Q: The target is the pre-mRNA-processing ATP-dependent RNA helicase PRP5 from Elsinoe australis.

Target sequence: MASNFMSSVSDKSEYRITHVCHDLDSALSELPALFRGESVQPSSDLSVAPSSKSKQPIPRAVVIGKGFSEDEMKHIVKRGQEAGGTGSKTAWFLPDDDKFTLAQKARAFATAGISLPIIIAERAIESLRENGVVNGRETVAGVYGF

Starting minibinder: SEPIDVALAFDERRALRKNSSPAEWLVGWASDESLDAILEIYLRKRARGEATPPEEEVIEVLERRSR

The predicted pose of the binder on its target:
Amino acid sequence: MASNFMSSVSDKSEYRITHVCHDLDSALSELPALFRGESVQPSSDLSVAPSSKSKQPIPRAVVIGKGFSEDEMKHIVKRGQEAGGTGSKTAWFLPDDDKFTLAQKARAFATAGISLPIIIAERAIESLRENGVVNGRETVAGVYGF
Amino acid sequence: SEPIDVALAFDERRALRKNSSPAEWLVGWASDESLDAILEIYLRKRARGEATPPEEEVIEVLERRSR
Repeated sequence: MASNFMSSVSDKSEYRITHVCHDLDSALSELPALFRGESVQPSSDLSVAPSSKSKQPIPRAVVIGKGFSEDEMKHIVKRGQEAGGTGSKTAWFLPDDDKFTLAQKARAFATAGISLPIIIAERAIESLRENGVVNGRETVAGVYGF
Repeated sequence: SEPIDVALAFDERRALRKNSSPAEWLVGWASDESLDAILEIYLRKRARGEATPPEEEVIEVLERRSR
């Protein structure tokens, strides 16, 4: 279902998911390297691979999904913020159960979860926009909920 | 105009895999209170023979986790 999330983001917004990490180890190694401008051989085939013809994209923001513990999420954020390069200028978006509205729950439950990646994508897009991850403005570094 | 590049990180072992089902996503994202409510609804539907295949999958995922 990660691809449905990615498709929803690309179809509904100005945001493009250019790098995906599927576990803690790849998030701790690959994101800091990207922020330093280093070539990263991604562990996920959903990511943009390094190319001699074009620079690998450096994300302005990171969306962290469920599955990580709170301590693991903090570790990923801290390691990325301390990476050098653009790491200290990156916006981080962590899940916030309080933002799962009654209307969103009803829609997800009515479809037995089929609509959930779309709902999560809508939440992420809204939070990215609200927190200034927009064209023509500098990213306000920090940790935000979605 | 220009797309804004974003990264995604999640732990595919616990909640989400790249081929995870909608049911697994729902169980991973919903609160325990919400899951208790929806489980009751889906179990009543199953008892009447009215649960849809996606709803049956949610029941199965929840039963698997509670064991």

A: All structures and binding effects here are predicted by computation, with no experimental measurement behind them.

Q: What does L8Y+S20P do to the binder?

A: It scores level with the start, which remains the running best. On the binder's strand, Tyr8 keeps leucine's backbone hydrogen bonds to target His19 and Cys21 and its packing against Phe5 and Val63, adding Ile17. Loop position 20 only grazes target Met1 as either serine or proline.

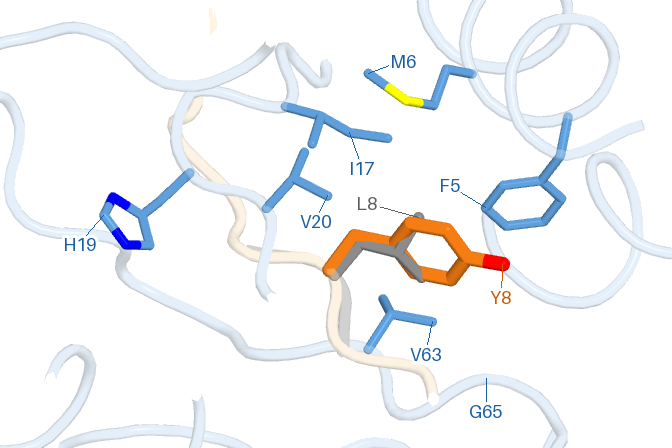
L8Y near target Phe5, Ile17 and Val63, with the old side chain gray, the new one orange and target residues blue. In every panel, a dashed line is a polar contact in that particular model; a bond that most other predictions lack is treated as absent in the text.

Q: How does A30M+P54L fare?

A: No change in affinity is expected, so neither is kept. Loop residue Ala30 has no steady partner, whereas methionine reaches target Phe100, Lys105 and Phe109. In the third helix, position 54 trades target Ile114 for Ala112. Binder Phe10 loses a backbone bond to target Asp23, which may offset the new packing.

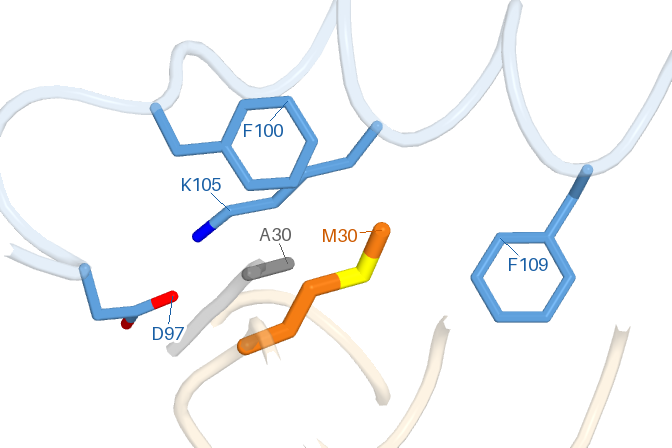
A30M beside target Phe100, Lys105 and Phe109, with the old binder laid onto the new pose.

Q: And D11L+W29E?

A: This mutant ties with the start by the score and is dropped. Leu11 removes a loop charge close to target Glu72, which is also negative. In the first helix, Glu29 gives up tryptophan's packing on target Leu116, Ile120 and Phe146 but forms a salt bridge with Lys66. These effects might cancel.

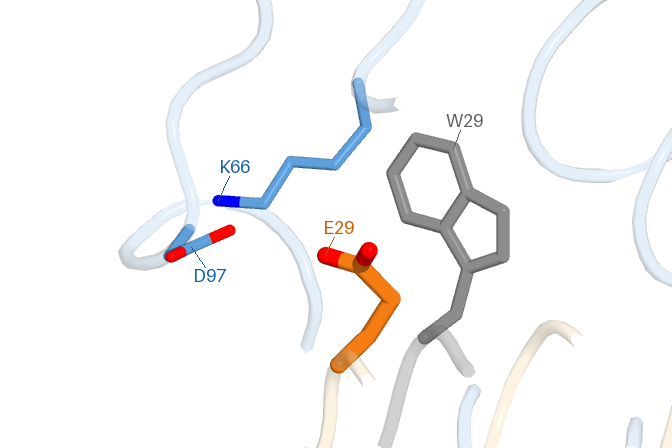
W29E with target Lys66 and Asp97, the old binder overlaid on the new pose.

Q: What comes of L8E+L26R?

A: Neither a gain nor a loss is predicted, and the start stays. Glu8 retains the backbone bonds and target Phe5, though it leaves Val63. Arg26, in the first helix, loses target Leu116 but hydrogen-bonds to the Phe109 backbone. Both side chains have nonpolar stems, which may let them partly stand in for leucine.

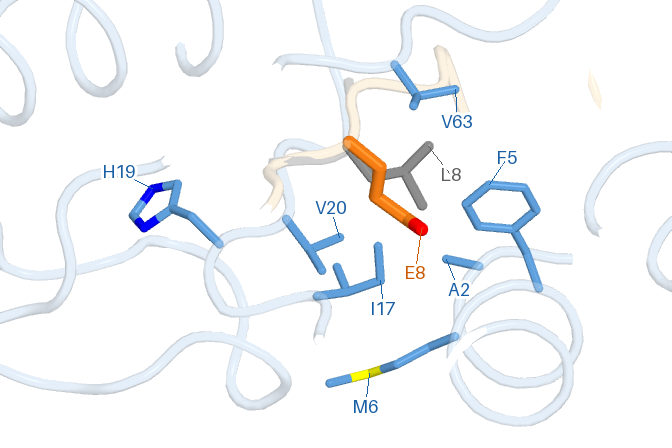
L8E among target Phe5, Ile17, Val20 and Val63.

Q: What is the result for E12G+V58Y?

A: The complex is predicted to be about as stable as before, so the start stands. Loop residue Gly12 keeps the backbone bond to target His22 but loses glutamate's side-chain contacts there. In the third helix, Tyr58 adds packing on target Phe109 and a hydrogen bond to the Ala112 backbone, perhaps compensating.

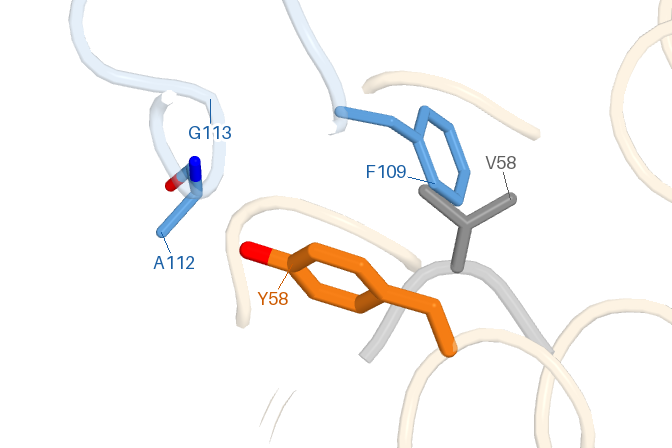
V58Y beside target Phe109, Ala112 and Gly113, with the old binder superimposed on the new pose.

Q: Where does D11H+S21T land?

A: It scores about the same and is not carried forward. Like leucine earlier, His11 lies against target Asp23, Gly67 and Phe68 and removes the like charge near Glu72. Loop residue Thr21 loses serine's faint touch on target Met1. Relieving that repulsion does not appear to be enough.

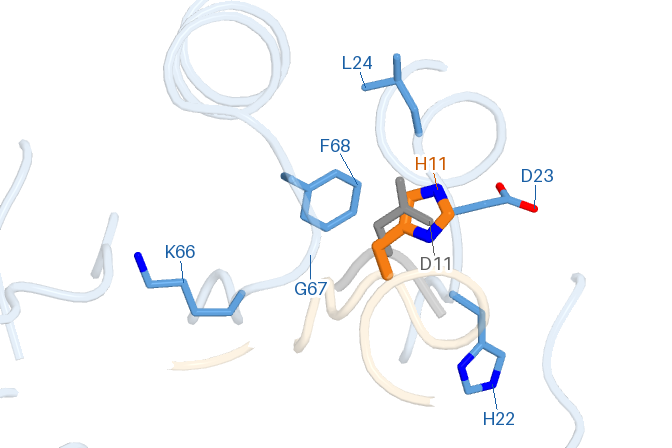
D11H near target Asp23, Gly67 and Phe68.

Q: What about F10M+D11G?

A: It is predicted to stabilize the complex and becomes the running best. At the strand's end, Met10 sheds phenylalanine's packing on target His22 and Gly65, and its backbone bonds to Cys21 and Gly67 instead of Cys21 and Asp23. Gly11 barely contacts the target, but binder Glu12 and Arg13 now make backbone bonds to target Gly67. A flexible glycine after a slimmer residue may let the loop settle, though neither change is tested alone.

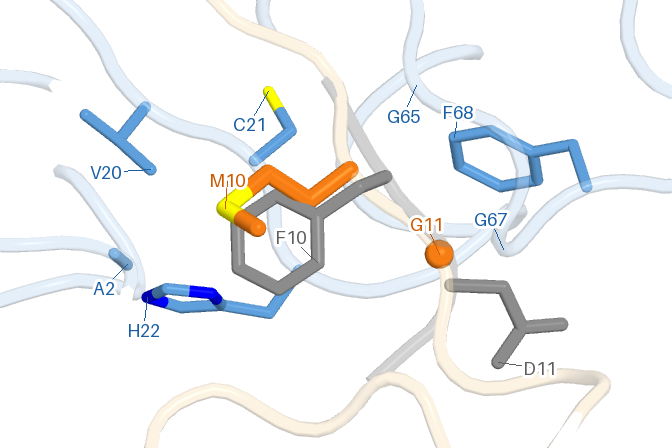
F10M and D11G amid target Ala2, Cys21, His22, Gly67 and Phe68.

Q: How does I4V+V6E compare with that?

A: It scores below the running best and is discarded. The pose shifts, and Val4 loses isoleucine's whole site, including target Tyr15, Val133 and Val134. Glu6 takes over the backbone bonds to target Glu14 and Arg16 and forms a salt bridge with Arg60. The strand seems to slip by two residues, possibly because glutamate suits a hydrophobic site poorly.

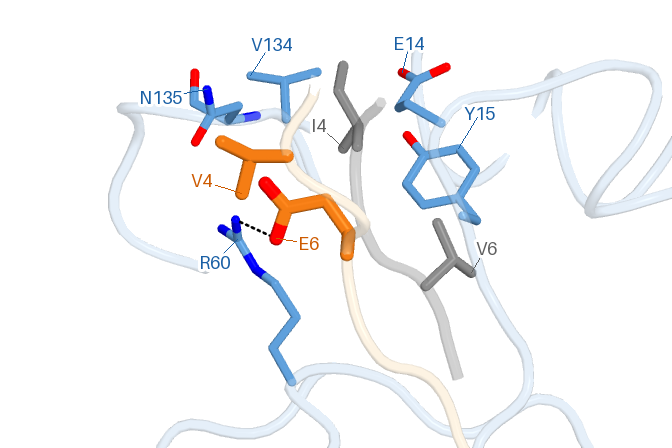
V6E and I4V near target Glu14, Tyr15, Arg60 and Asn135, with the old binder laid onto the new pose.

Q: And M10A+G11N?

A: This is a predicted loss, so Met10 and Gly11 stay. Ala10 no longer reaches target Ala2, while Asn11 bonds to the Lys66 backbone and rests on Gly67 and Phe68. Binder residues 10, 12 and 13 all lose their backbone bonds to target Gly67, suggesting that the earlier loop arrangement matters.

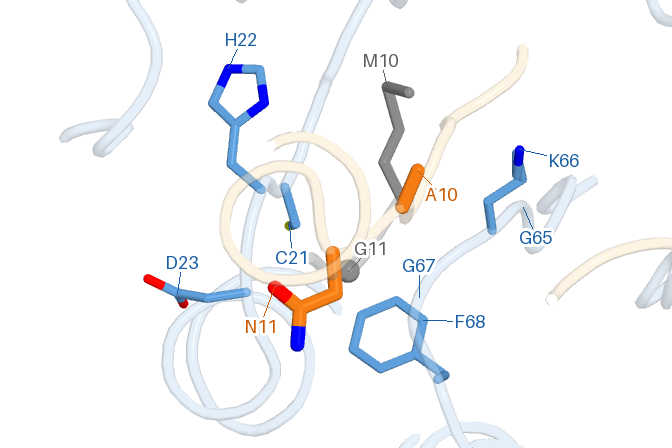
M10A and G11N beside target Cys21, Gly65, Lys66, Gly67 and Phe68.

Q: What happens with A7W+W25I?

A: The mutant is far inferior by the score and is set aside. No reliable pose emerges, so its contacts are unknown. In the running best, strand residue Ala7 fits against target His19, Pro59 and Val62, while Trp25 in the first helix covers Met1, Phe5, Leu116, Pro117 and Ile120. Crowding at the first site or underfilling the second could be responsible.

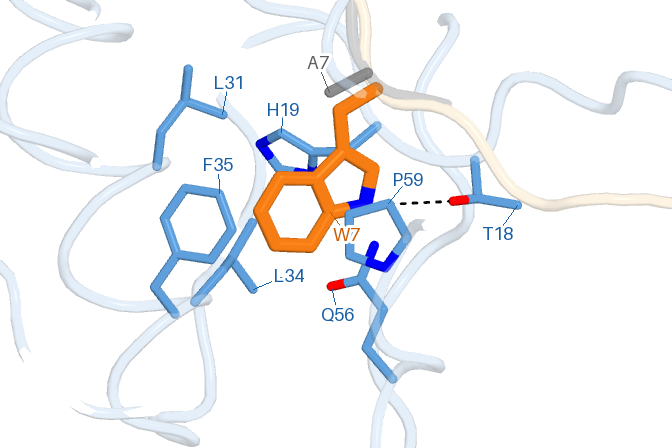
A7W with target His19, Leu31, Phe35 and Pro59.

Q: What does V6F+A23V give?

A: It is expected to reduce affinity, and the running best holds. Phe6 touches much more of the target than valine does, including Phe5, Ile17, Val63 and Leu128, while Val23 in the first helix only brushes Ala112 and Gly113. Binder Glu12 and Arg13 lose their bonds to target Gly67, so the ring may disturb the seating farther along the strand.

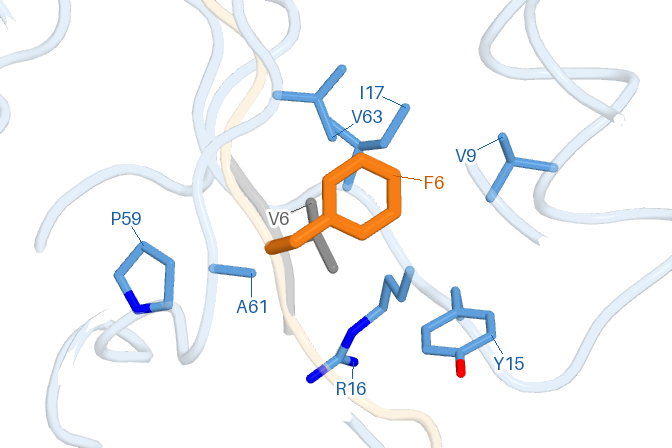
V6F among target Val9, Tyr15, Ile17, Ala61 and Val63.

Q: How about L8I+L16I?

A: The pair is predicted to destabilize the complex and is not kept. Ile8 trades target Val63 for Ile17, but Glu8 did so too without a net cost. Loop residue Ile16 loses leucine's contact with target Lys66, and binder Met10 and Glu12 lose their bonds to Gly67. The loop is a plausible source of the loss.

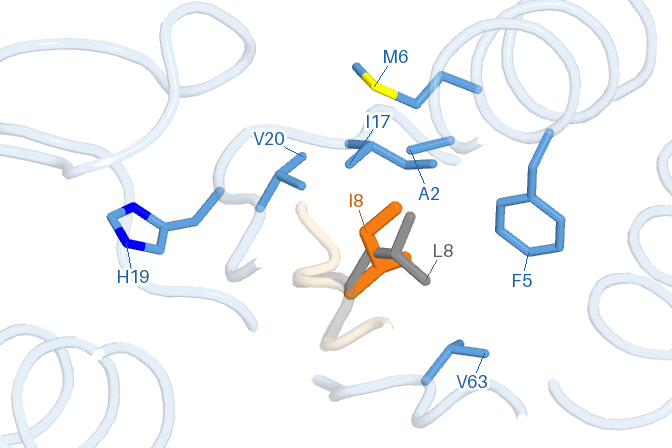
L8I near target Phe5, Ile17, Val20 and Val63.

Q: What is the effect of D5A+L26Y?

A: It scores above the running best and replaces it. Ala5 gives up aspartate's salt bridge with target Arg16 but keeps the strand's backbone bond to Arg60. Tyr26 extends leucine's packing to target Ala108 and Leu116 and hydrogen-bonds to the Phe109 backbone. Binder Ile41 and Tyr42 also gain packing on target Phe109. Fuller coverage of this nonpolar patch may explain the gain, though the two changes are not separated.

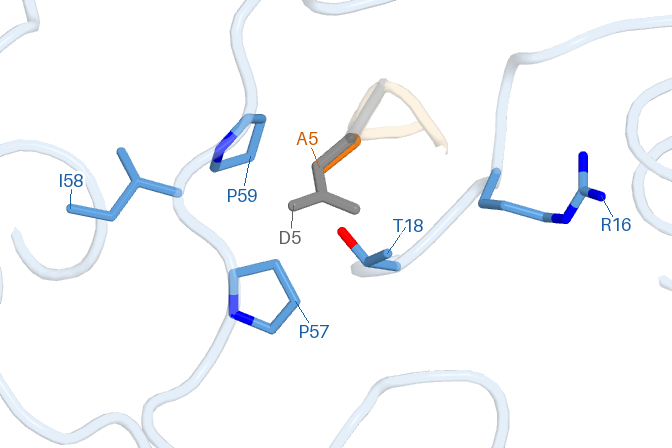
D5A beside target Arg16, Thr18 and Pro57.

Q: And L8Y+K18P?

A: It is expected to enhance affinity, and both changes enter the running best. Tyr8 keeps target Phe5 and Val63 and trades Val20 for Gly65. Loop residue Pro18 loses lysine's salt bridge with target Asp45, stays on His22 and gains a backbone bond to Ala2. Proline may stiffen the loop helpfully. L8Y appeared in a neutral mutant earlier, but with a different partner and background, so the credit is uncertain.

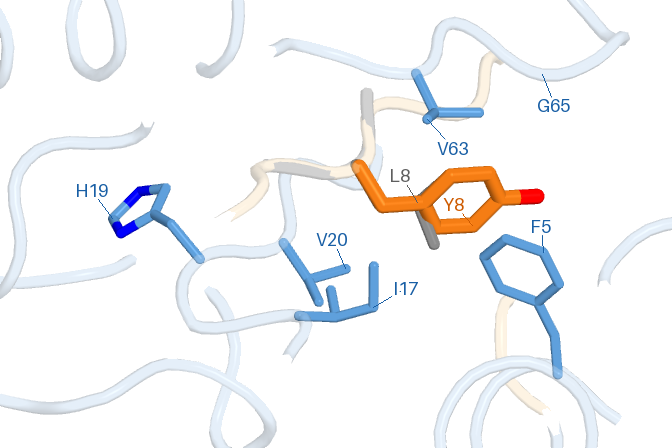
L8Y with target Phe5, Val20, Val63 and Gly65.

Q: How does M10H+E12Y do?

A: It is inferior by the score, leaving the running best unchanged. His10 bonds to the backbone of target Gly67, where Met10 in the running best bonds to Asp23. Tyr12 removes a like charge near target Asp23 and adds packing on His22. These contacts do not account for the loss.

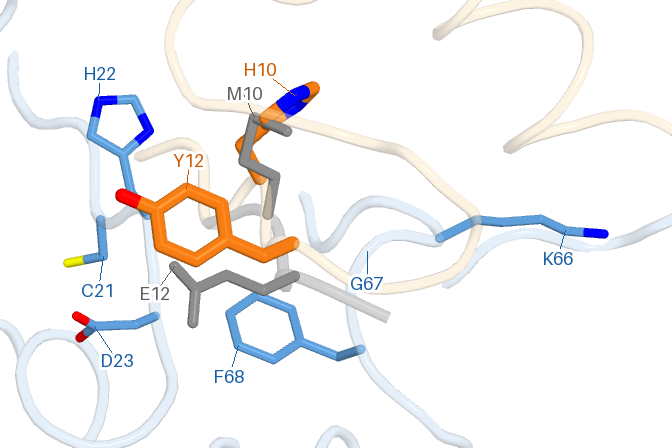
M10H and E12Y near target Cys21, His22, Asp23 and Gly67.

Q: What about M10Y+P54E?

A: A large loss is predicted, and neither change is kept. Tyr10 packs against target Ala2, Val20, Cys21, His22 and Gly65, but binder Glu12 loses its bond to Gly67, and Ala9 leaves target Phe68. Glu54 abandons proline's contact with target Ile114. The ring may displace the loop, or the third helix may lose its footing.

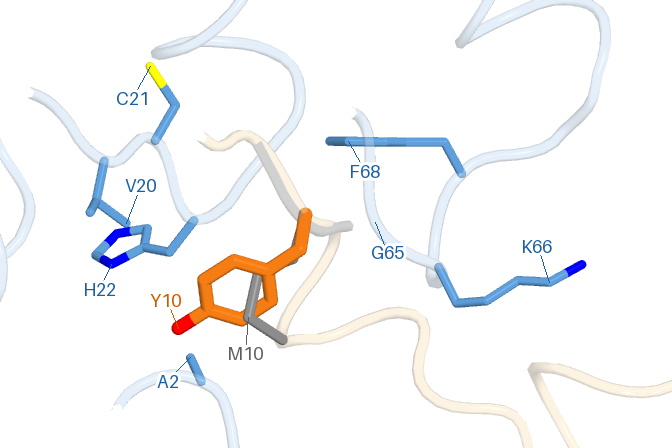
M10Y among target Ala2, Val20, Cys21, His22 and Gly65.

Q: Which design comes out best overall?

A: The one carrying D5A+L8Y+F10M+D11G+K18P+L26Y, which scores far above the start and has a confidently predicted interface.

Final sequence: SEPIAVAYAMGERRALRPNSSPAEWYVGWASDESLDAILEIYLRKRARGEATPPEEEVIEVLERRSR

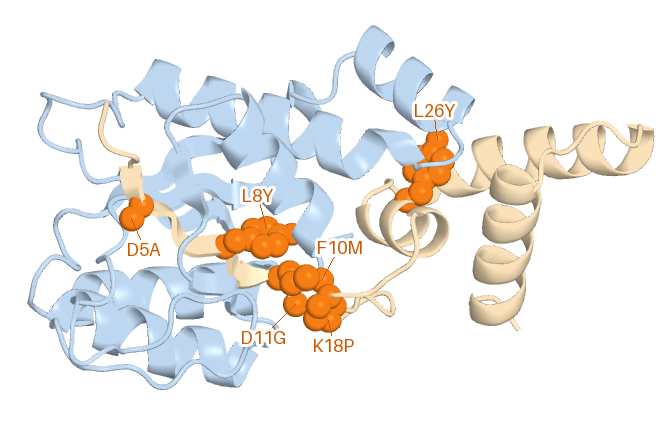
The whole final complex, with the target pale blue, the binder pale orange and side chains that differ from the start as orange spheres.

Q: What does this target want from a binder?

A: The predictions favor a strand, binder residues 4 to 10, whose backbone pairs with target Glu14 to Asp23 on one side and Arg60 to Gly65 on the other. They favor aliphatic Ile4 and Val6 and a small Ala7, while position 8 accepts leucine or tyrosine. Met10 followed by Gly11 goes with a loop bonded to target Gly67, and Pro18 suits the stretch beside target Ala2 and His22.

On the helices, the favored design uses aromatics. Binder Trp25 and Trp29 cover the nonpolar surface around target Ile120, although Glu29 is tolerated in one mutant. Binder Tyr26, Ile38, Ile41 and Tyr42 gather on target Phe109, and Pro54 rests on target Ile114.

The predictions caution against charge or bulk at binder position 6, bulk at 7, a ring at 10, and shrinking Trp25 or putting a charge at 54, though each comes paired with another change. Extra packing does not guarantee a predicted gain, and the salt bridges from binder positions 5 and 18 appear dispensable. Preserving the backbone pairing seems to matter more.